User: A phenylalanine on one of its helices marks this site on a CoA-binding protein from an Actinomycetota bacterium. I have an 81-residue minibinder for it.

Target, possibly one domain of the protein: MNWHEPNDLERAQILNKSKTVAIVGASDNTARASFFVITYLLASSNFDLYFVNPSVESILGKKTFKTLKDIPVPIDIVDVFRKPDAIEEVMDEAIDIKAKTFWMQLGITNQKAAEKGAAAGLNVIQNKCLKIEHARFNGGLHLAGFDTGVINSKRNSD

Starting binder: NSEEDDLWEMRAVVLMFREESKAYLDAMREKGEKGPKEALKELARKYYKNYGEAVSEEELEKFIEEVEKVMEEVLEEYEAR

The predicted pose of the binder on its target:
Amino acid sequence: MNWHEPNDLERAQILNKSKTVAIVGASDNTARASFFVITYLLASSNFDLYFVNPSVESILGKKTFKTLKDIPVPIDIVDVFRKPDAIEEVMDEAIDIKAKTFWMQLGITNQKAAEKGAAAGLNVIQNKCLKIEHARFNGGLHLAGFDTGVINSKRNSD
Amino acid sequence: NSEEDDLWEMRAVVLMFREESKAYLDAMREKGEKGPKEALKELARKYYKNYGEAVSEEELEKFIEEVEKVMEEVLEEYEAR
Repeated sequence: MNWHEPNDLERAQILNKSKTVAIVGASDNTARASFFVITYLLASSNFDLYFVNPSVESILGKKTFKTLKDIPVPIDIVDVFRKPDAIEEVMDEAIDIKAKTFWMQLGITNQKAAEKGAAAGLNVIQNKCLKIEHARFNGGLHLAGFDTGVINSKRNSD
Repeated sequence: NSEEDDLWEMRAVVLMFREESKAYLDAMREKGEKGPKEALKELARKYYKNYGEAVSEEELEKFIEEVEKVMEEVLEEYEAR
């Protein structure tokens, strides 16, 4: 099965159907991209988050897991913050746990892994930010300066 | 090495700022809203707050320099469209 790049509608459907998200490369360091995404999702989504990092025991008061295999529930999205040369190993784990979607964050691509995941039946997303996509599809792209022009019209995720 | 890892991590957050800025300005344009520069400055301040909590003053200064370059690029692209 060849890898097909999901379009806007397909990515929106993936987000709507998903509940459990494993954050691979999760960090409690506020200067890491994963932290920006974690705090956004906790504040603005209904996702149940599972943090994977073998070097950190807890993040924001929640236990971390050393590997994807240690997570005791089915995972809908594996959201990955790892360098491209580590992606194939994470994909193998995602396939083994039968995750539904493998999501490589911004700046992260690995075509070999994408083809492998697609052949195993996963949805594969490359070079996209789960936070930004969620905000785009749920009306959450608002800033204080932007809001001064539209304060009275925004939804709950503002 | 650890210097390359730190740089890679900083660049990941700068890239996130770039892409969030683009998405935000696209939404502003569709709504006919004004003040794209002021909007991106406010977004940048949120990034500086989070990033700066975990890094040295020197590292924060480098991050700010990169974000300012990206902000100028995104605004130029936005205005050219």

How do they meet?

Expert: That phenylalanine, F36, touches the binder's V13 and M16 on helix 1 and Y47 and N50 on helix 2. Helix 1 also forms salt bridges to the target's R32, K83 and K131. All structures and binding changes here come from computation, not experiment. Each trial mutates the template, the best design so far.

User: What does E42D do?

Expert: Predicted affinity is essentially unchanged. Neither acid at this helix 2 position makes lasting contact with the target. The template stays.

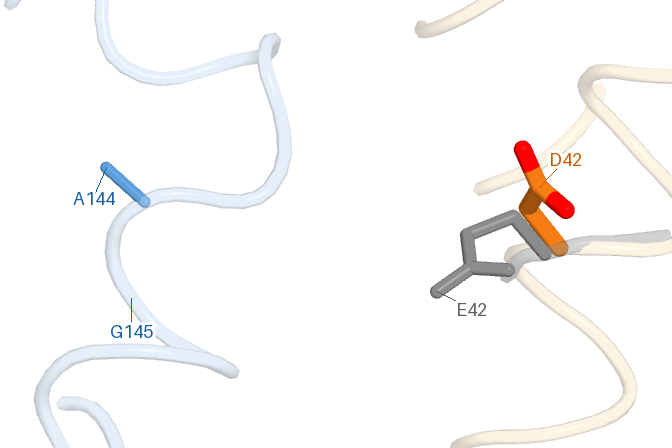
E42D with the target's A144 and G145; close-ups show old side chains in gray, new ones in orange and target residues in blue. Each close-up shows one of several predicted models, with close polar atoms joined by dashes; the text goes by what most predictions agree on, which may be fewer bonds.

User: And V13A with E19F?

Expert: The pair is predicted to be severely damaging, leaving no reliable binding pose. In the template, V13 rests against the target's R32, A33 and F36, and E19 against L106. Alanine may leave a gap, or phenylalanine may crowd its neighbours, but the effects cannot be separated.

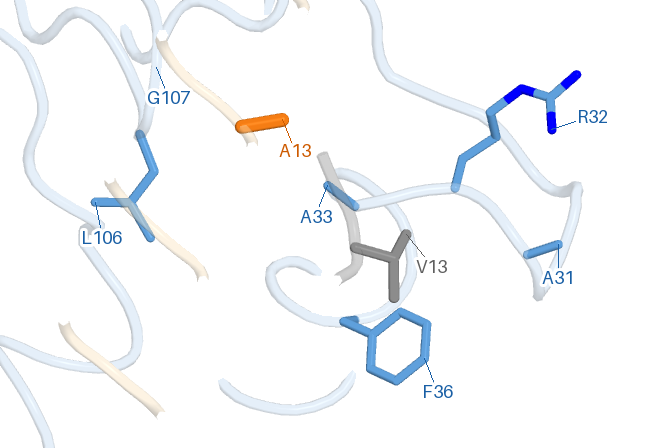
V13A, overlaid on the template's pose, near the target's R32, A33 and F36.

User: What about A12Q and N50T?

Expert: Predicted affinity increases, and this becomes the template. A12 only grazed the target's A33, whereas glutamine reaches the L106 backbone with a hydrogen bond. T50 keeps asparagine's backbone hydrogen bond to the target's T30 and extends its packing from F36 to T30 and F35, plausibly helped by its methyl group. The binder's A54 also gains a backbone hydrogen bond to T30, while leaving A31. Either mutation could be responsible.

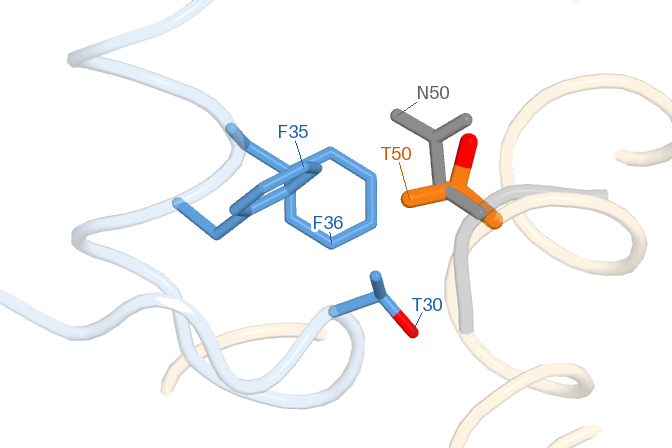
N50T beside the target's T30, F35 and F36.

User: How does T50N with Y51L fare?

Expert: It is a poorer predicted binder, so the template stands. L51 adds the target's F36 to tyrosine's contact with A31, but N50 gives up packing against T30 and F35, and the binder's A54 loses its hold on T30. A looser grip on that loop may explain the decline.

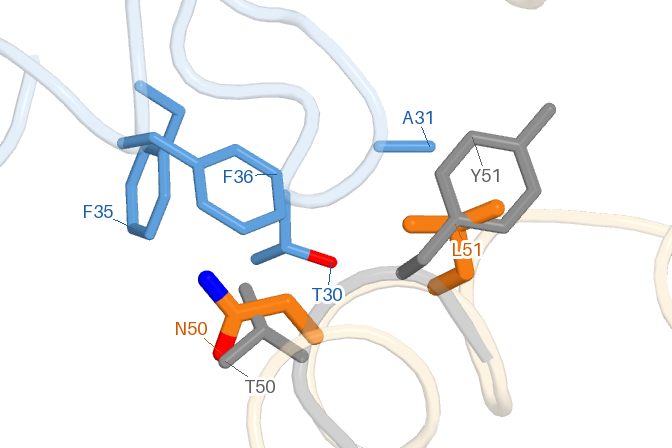
T50N and Y51L with the target's T30, A31, F35 and F36.

User: And Y51H alone?

Expert: Predicted affinity decreases. Histidine still touches the target's A31 and adds a hydrogen bond to its backbone. However, the binder's A54 trades its hydrogen bond to T30 for contact with A31, which may be an unfavorable exchange. Y51 stays.

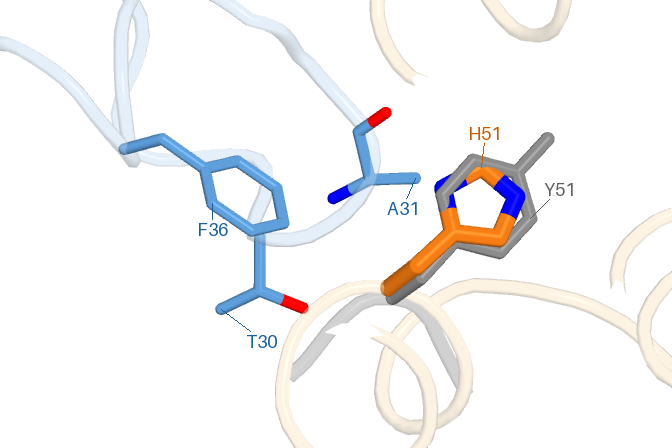
Y51H near the target's T30, A31 and F36.

User: What happens with E19W and E20V?

Expert: Together they are predicted to destabilize the complex greatly, and no convincing pose emerges. Valine cannot reproduce E20's salt bridge to the target's K131, and may fit less well against I132. Tryptophan could also be too bulky where E19 meets L106. Both glutamates stay.

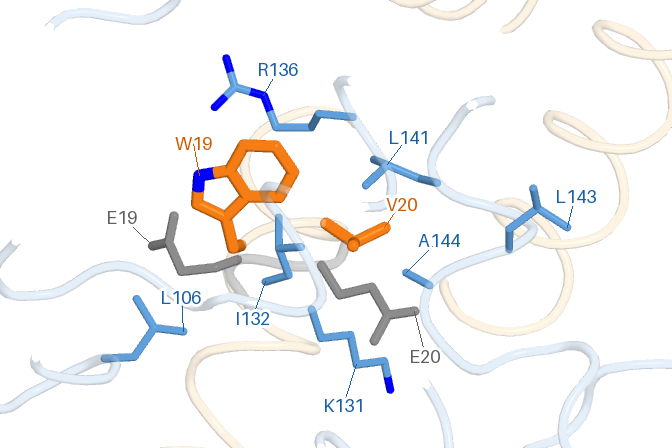
E19W and E20V with the target's L106, K131 and I132.

User: What of Y47D with Y51N?

Expert: This is a far poorer predicted binder, with no dependable pose. The two tyrosines cover the target's F36 and A31, respectively, and short polar side chains probably cannot replace that nonpolar surface. Their individual shares are unknown.

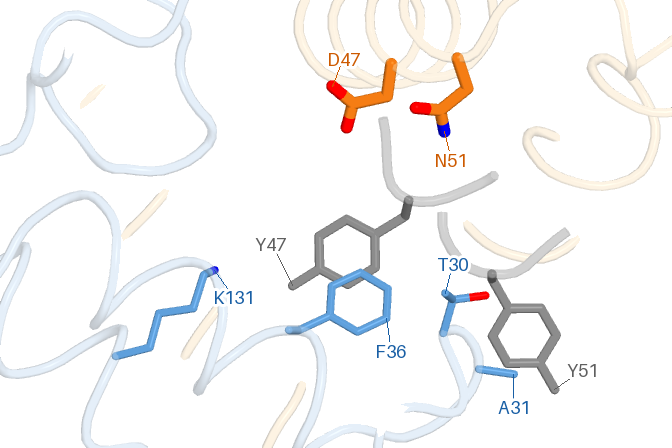
Y47D and Y51N, overlaid on the template's pose, near the target's A31 and F36.

User: How about M16W?

Expert: Predicted affinity decreases sharply. Methionine lies against the target's A33 and F36. Tryptophan keeps A33 and reaches V37, F81, Q105, L106 and C129, but loses F36, while the binder's A23 leaves R136. Despite touching more residues, the rigid ring seems to fit less well than flexible methionine, which is retained.

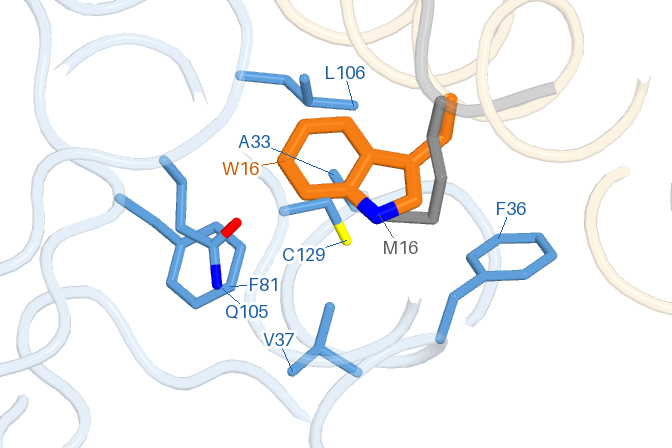
M16W among the target's A33, F36, V37, F81, Q105, L106 and C129.

User: And Y24R?

Expert: It is predicted to be advantageous and joins the template. In the preceding template, Y24 on helix 1 leans on the target's L143 and F146. Arginine finds no consistent partner, and the binder's A23 loses contact with R136, so the contacts do not explain the gain.

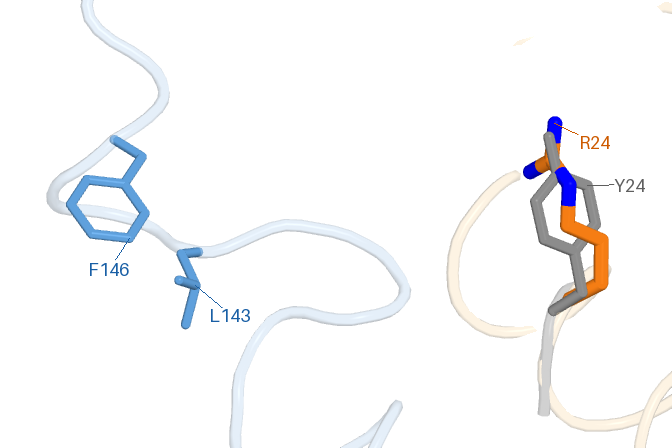
Y24R with the target's L143 and F146.

User: What do K31S and Y51V do?

Expert: They are predicted to be tolerated, without displacing the template. Serine drops the binder's K31 contact with the target's H142. Valine keeps the target's A31 and adds F36, and the binder's A54 also touches A31. Position 51 apparently need not be aromatic.

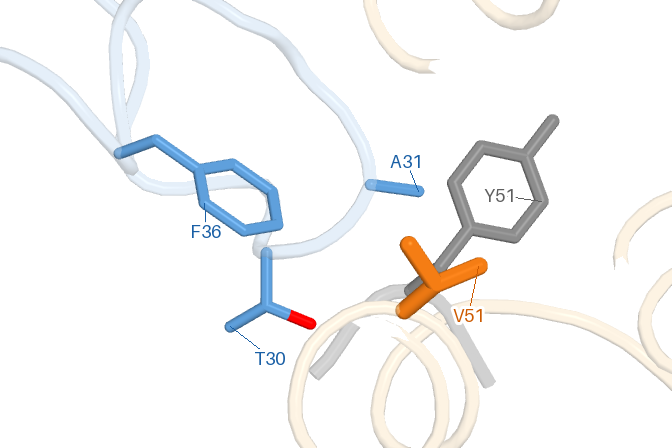
Y51V beside the target's T30, A31 and F36.

User: And Q12N with A54G?

Expert: Predicted affinity hardly moves, so neither is kept. The shorter N12 loses the hydrogen bond to the target's L106, suggesting that bond is dispensable. G54 preserves the backbone hydrogen bond to T30, which needs no side chain, although it and the binder's T50 stop packing there.

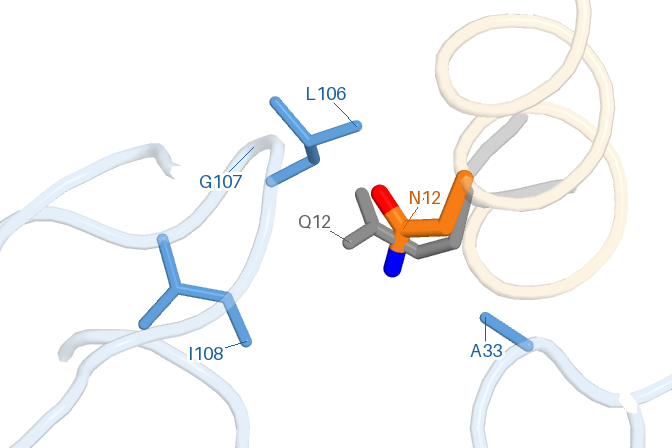
Q12N near the target's A33, L106 and G107.

User: What about E20Q and K31M?

Expert: The combination is predicted to be highly damaging, with no trustworthy pose. Glutamine has glutamate's shape but lacks the charge to pair with the target's K131. Since the binder's K31 could lose its H142 contact in the serine variant, E20Q is the likelier cause, though methionine is not cleared.

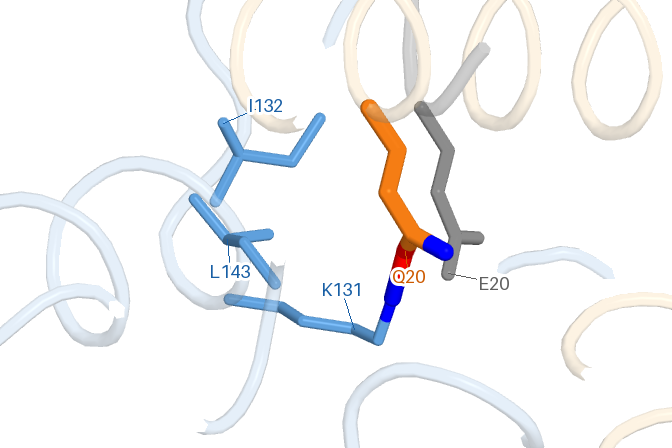
E20Q with the target's K131 and I132.

User: How do E9M and E33Q compare?

Expert: Predicted affinity is about level, leaving the template in place. M9 still lies along the target's R32 but forms no salt bridge, so that charge pair seems optional. The binder's E33, in a loop, only brushed the target's H142, and glutamine makes no stable contact.

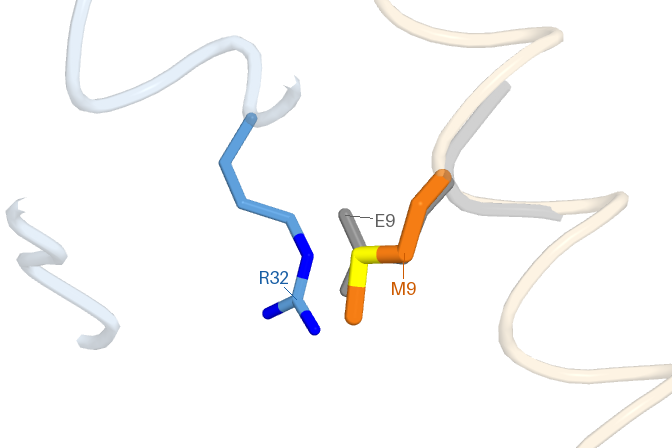
E9M beside the target's R32.

User: And D5S with E19A?

Expert: They are predicted to be tolerated, but are not adopted. Serine replaces D5's salt bridge to the target's K83 with a hydrogen bond. A19 only skims L106 and I132, so E19's packing against L106 appears to matter little.

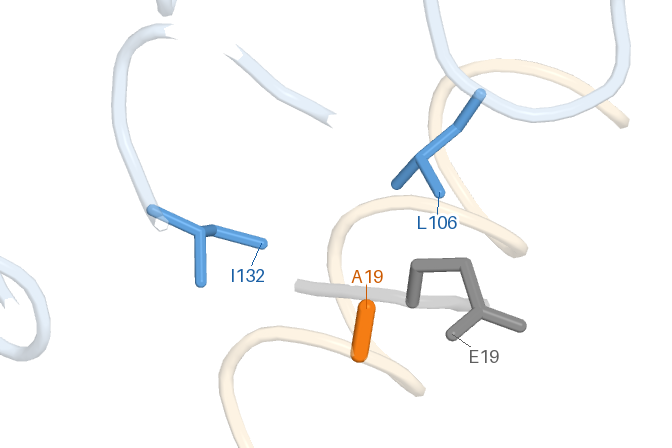
E19A near the target's L106 and I132.

User: What does V13Q do?

Expert: It is predicted to destabilize the complex, so valine stays. Glutamine hydrogen-bonds to the backbone of the target's A31 and R32 and keeps A33 and F36, but its packing shifts from R32 to A31. The binder's A54 again loses its hydrogen bond to T30, perhaps because the longer side chain disturbs the fit at this loop.

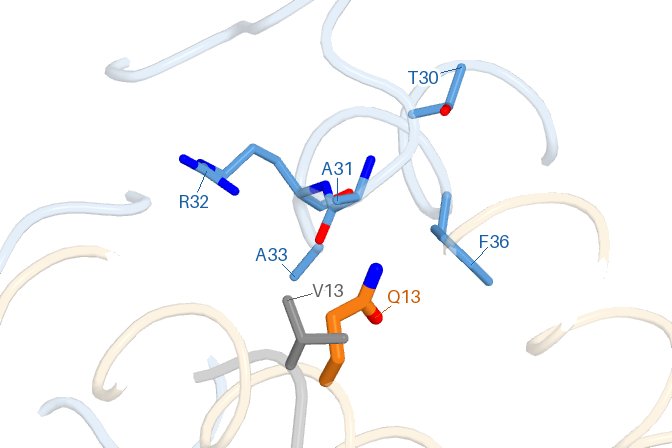
V13Q with the target's T30, A31, R32, A33 and F36.

User: And E53D?

Expert: It is neither a better nor a poorer predicted binder. Both acids touch the target's T30 from helix 2, and the binder's A23 regains R136 without evident benefit. The template keeps glutamate.

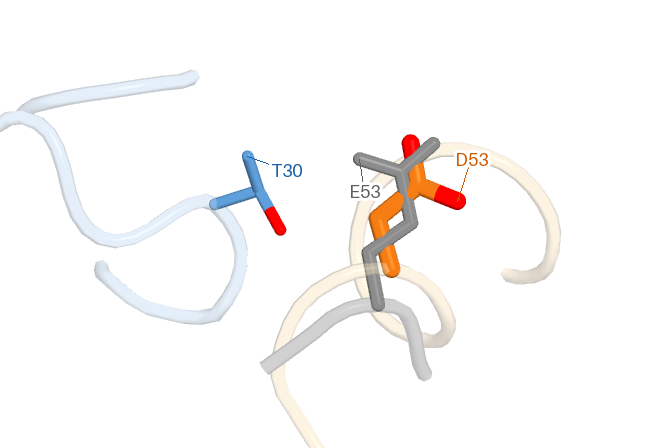
E53D beside the target's T30.

User: What about D5N with E53A?

Expert: Predicted affinity stays much the same, as does the template. N5 hydrogen-bonds to the target's K83 in place of the salt bridge, A53 scarcely reaches T30, and the binder's W8 loses R82. Neither acid seems necessary.

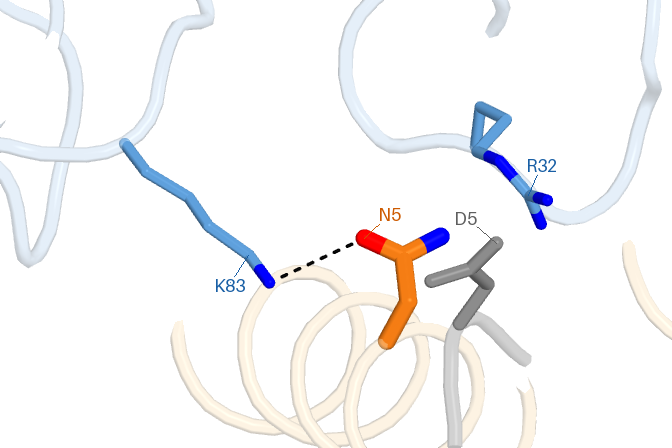
D5N with the target's R32 and K83.

User: And E9N?

Expert: It is predicted to be tolerated, with no gain to carry forward. Asparagine still touches the target's R32, but the salt bridges to it from both E9 and the binder's D6 disappear, again suggesting that R32 needs no acidic partner.

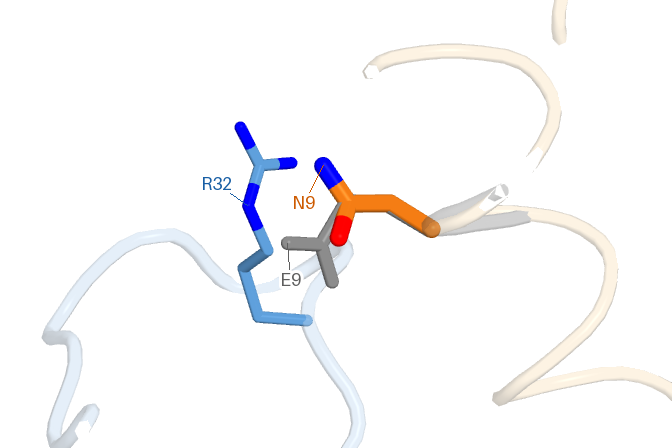
E9N beside the target's R32.

User: Which design comes out best, and what does this target want?

Expert: The template carrying A12Q, Y24R and N50T is a much better predicted binder than the start, with a confidently modelled interface.

Final binder: NSEEDDLWEMRQVVLMFREESKARLDAMREKGEKGPKEALKELARKYYKTYGEAVSEEELEKFIEEVEKVMEEVLEEYEAR

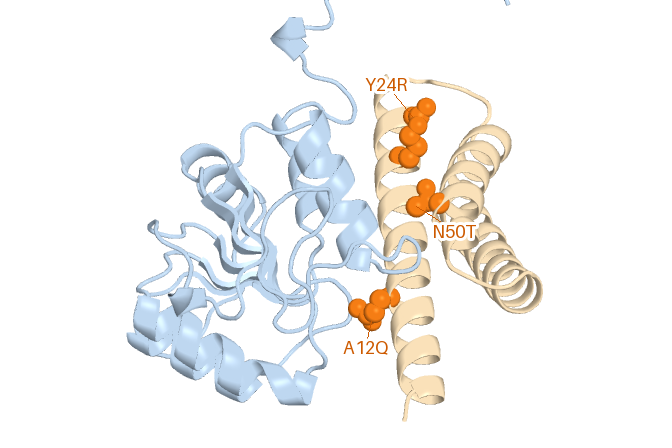
The final complex, with the target in pale blue, the binder in pale orange and side chains differing from the start as orange spheres.

The predictions favor nonpolar cover for the target's F36 and A33: compact valine at binder position 13, flexible methionine at 16 and tyrosine at 47. They favor threonine at 50, tyrosine or valine at 51, and a backbone hydrogen bond from 54 to the target's T30, a bond missing in several poorer variants. Glutamate at 20, facing K131, appears important, although it was never changed alone. Arginine is preferred to tyrosine at 24, for unclear reasons.

The binder's W8 and L15 contact the target's I108 and L106, respectively, but were never varied. Positions 5, 9, 12 and 53 look permissive. The predictions argue against tryptophan at 16, glutamine at 13 and histidine at 51. Less certainly, since these changes came in pairs, they discourage alanine at 13, aromatics at 19, losing the charge at 20, and short polar residues at 47 and 51.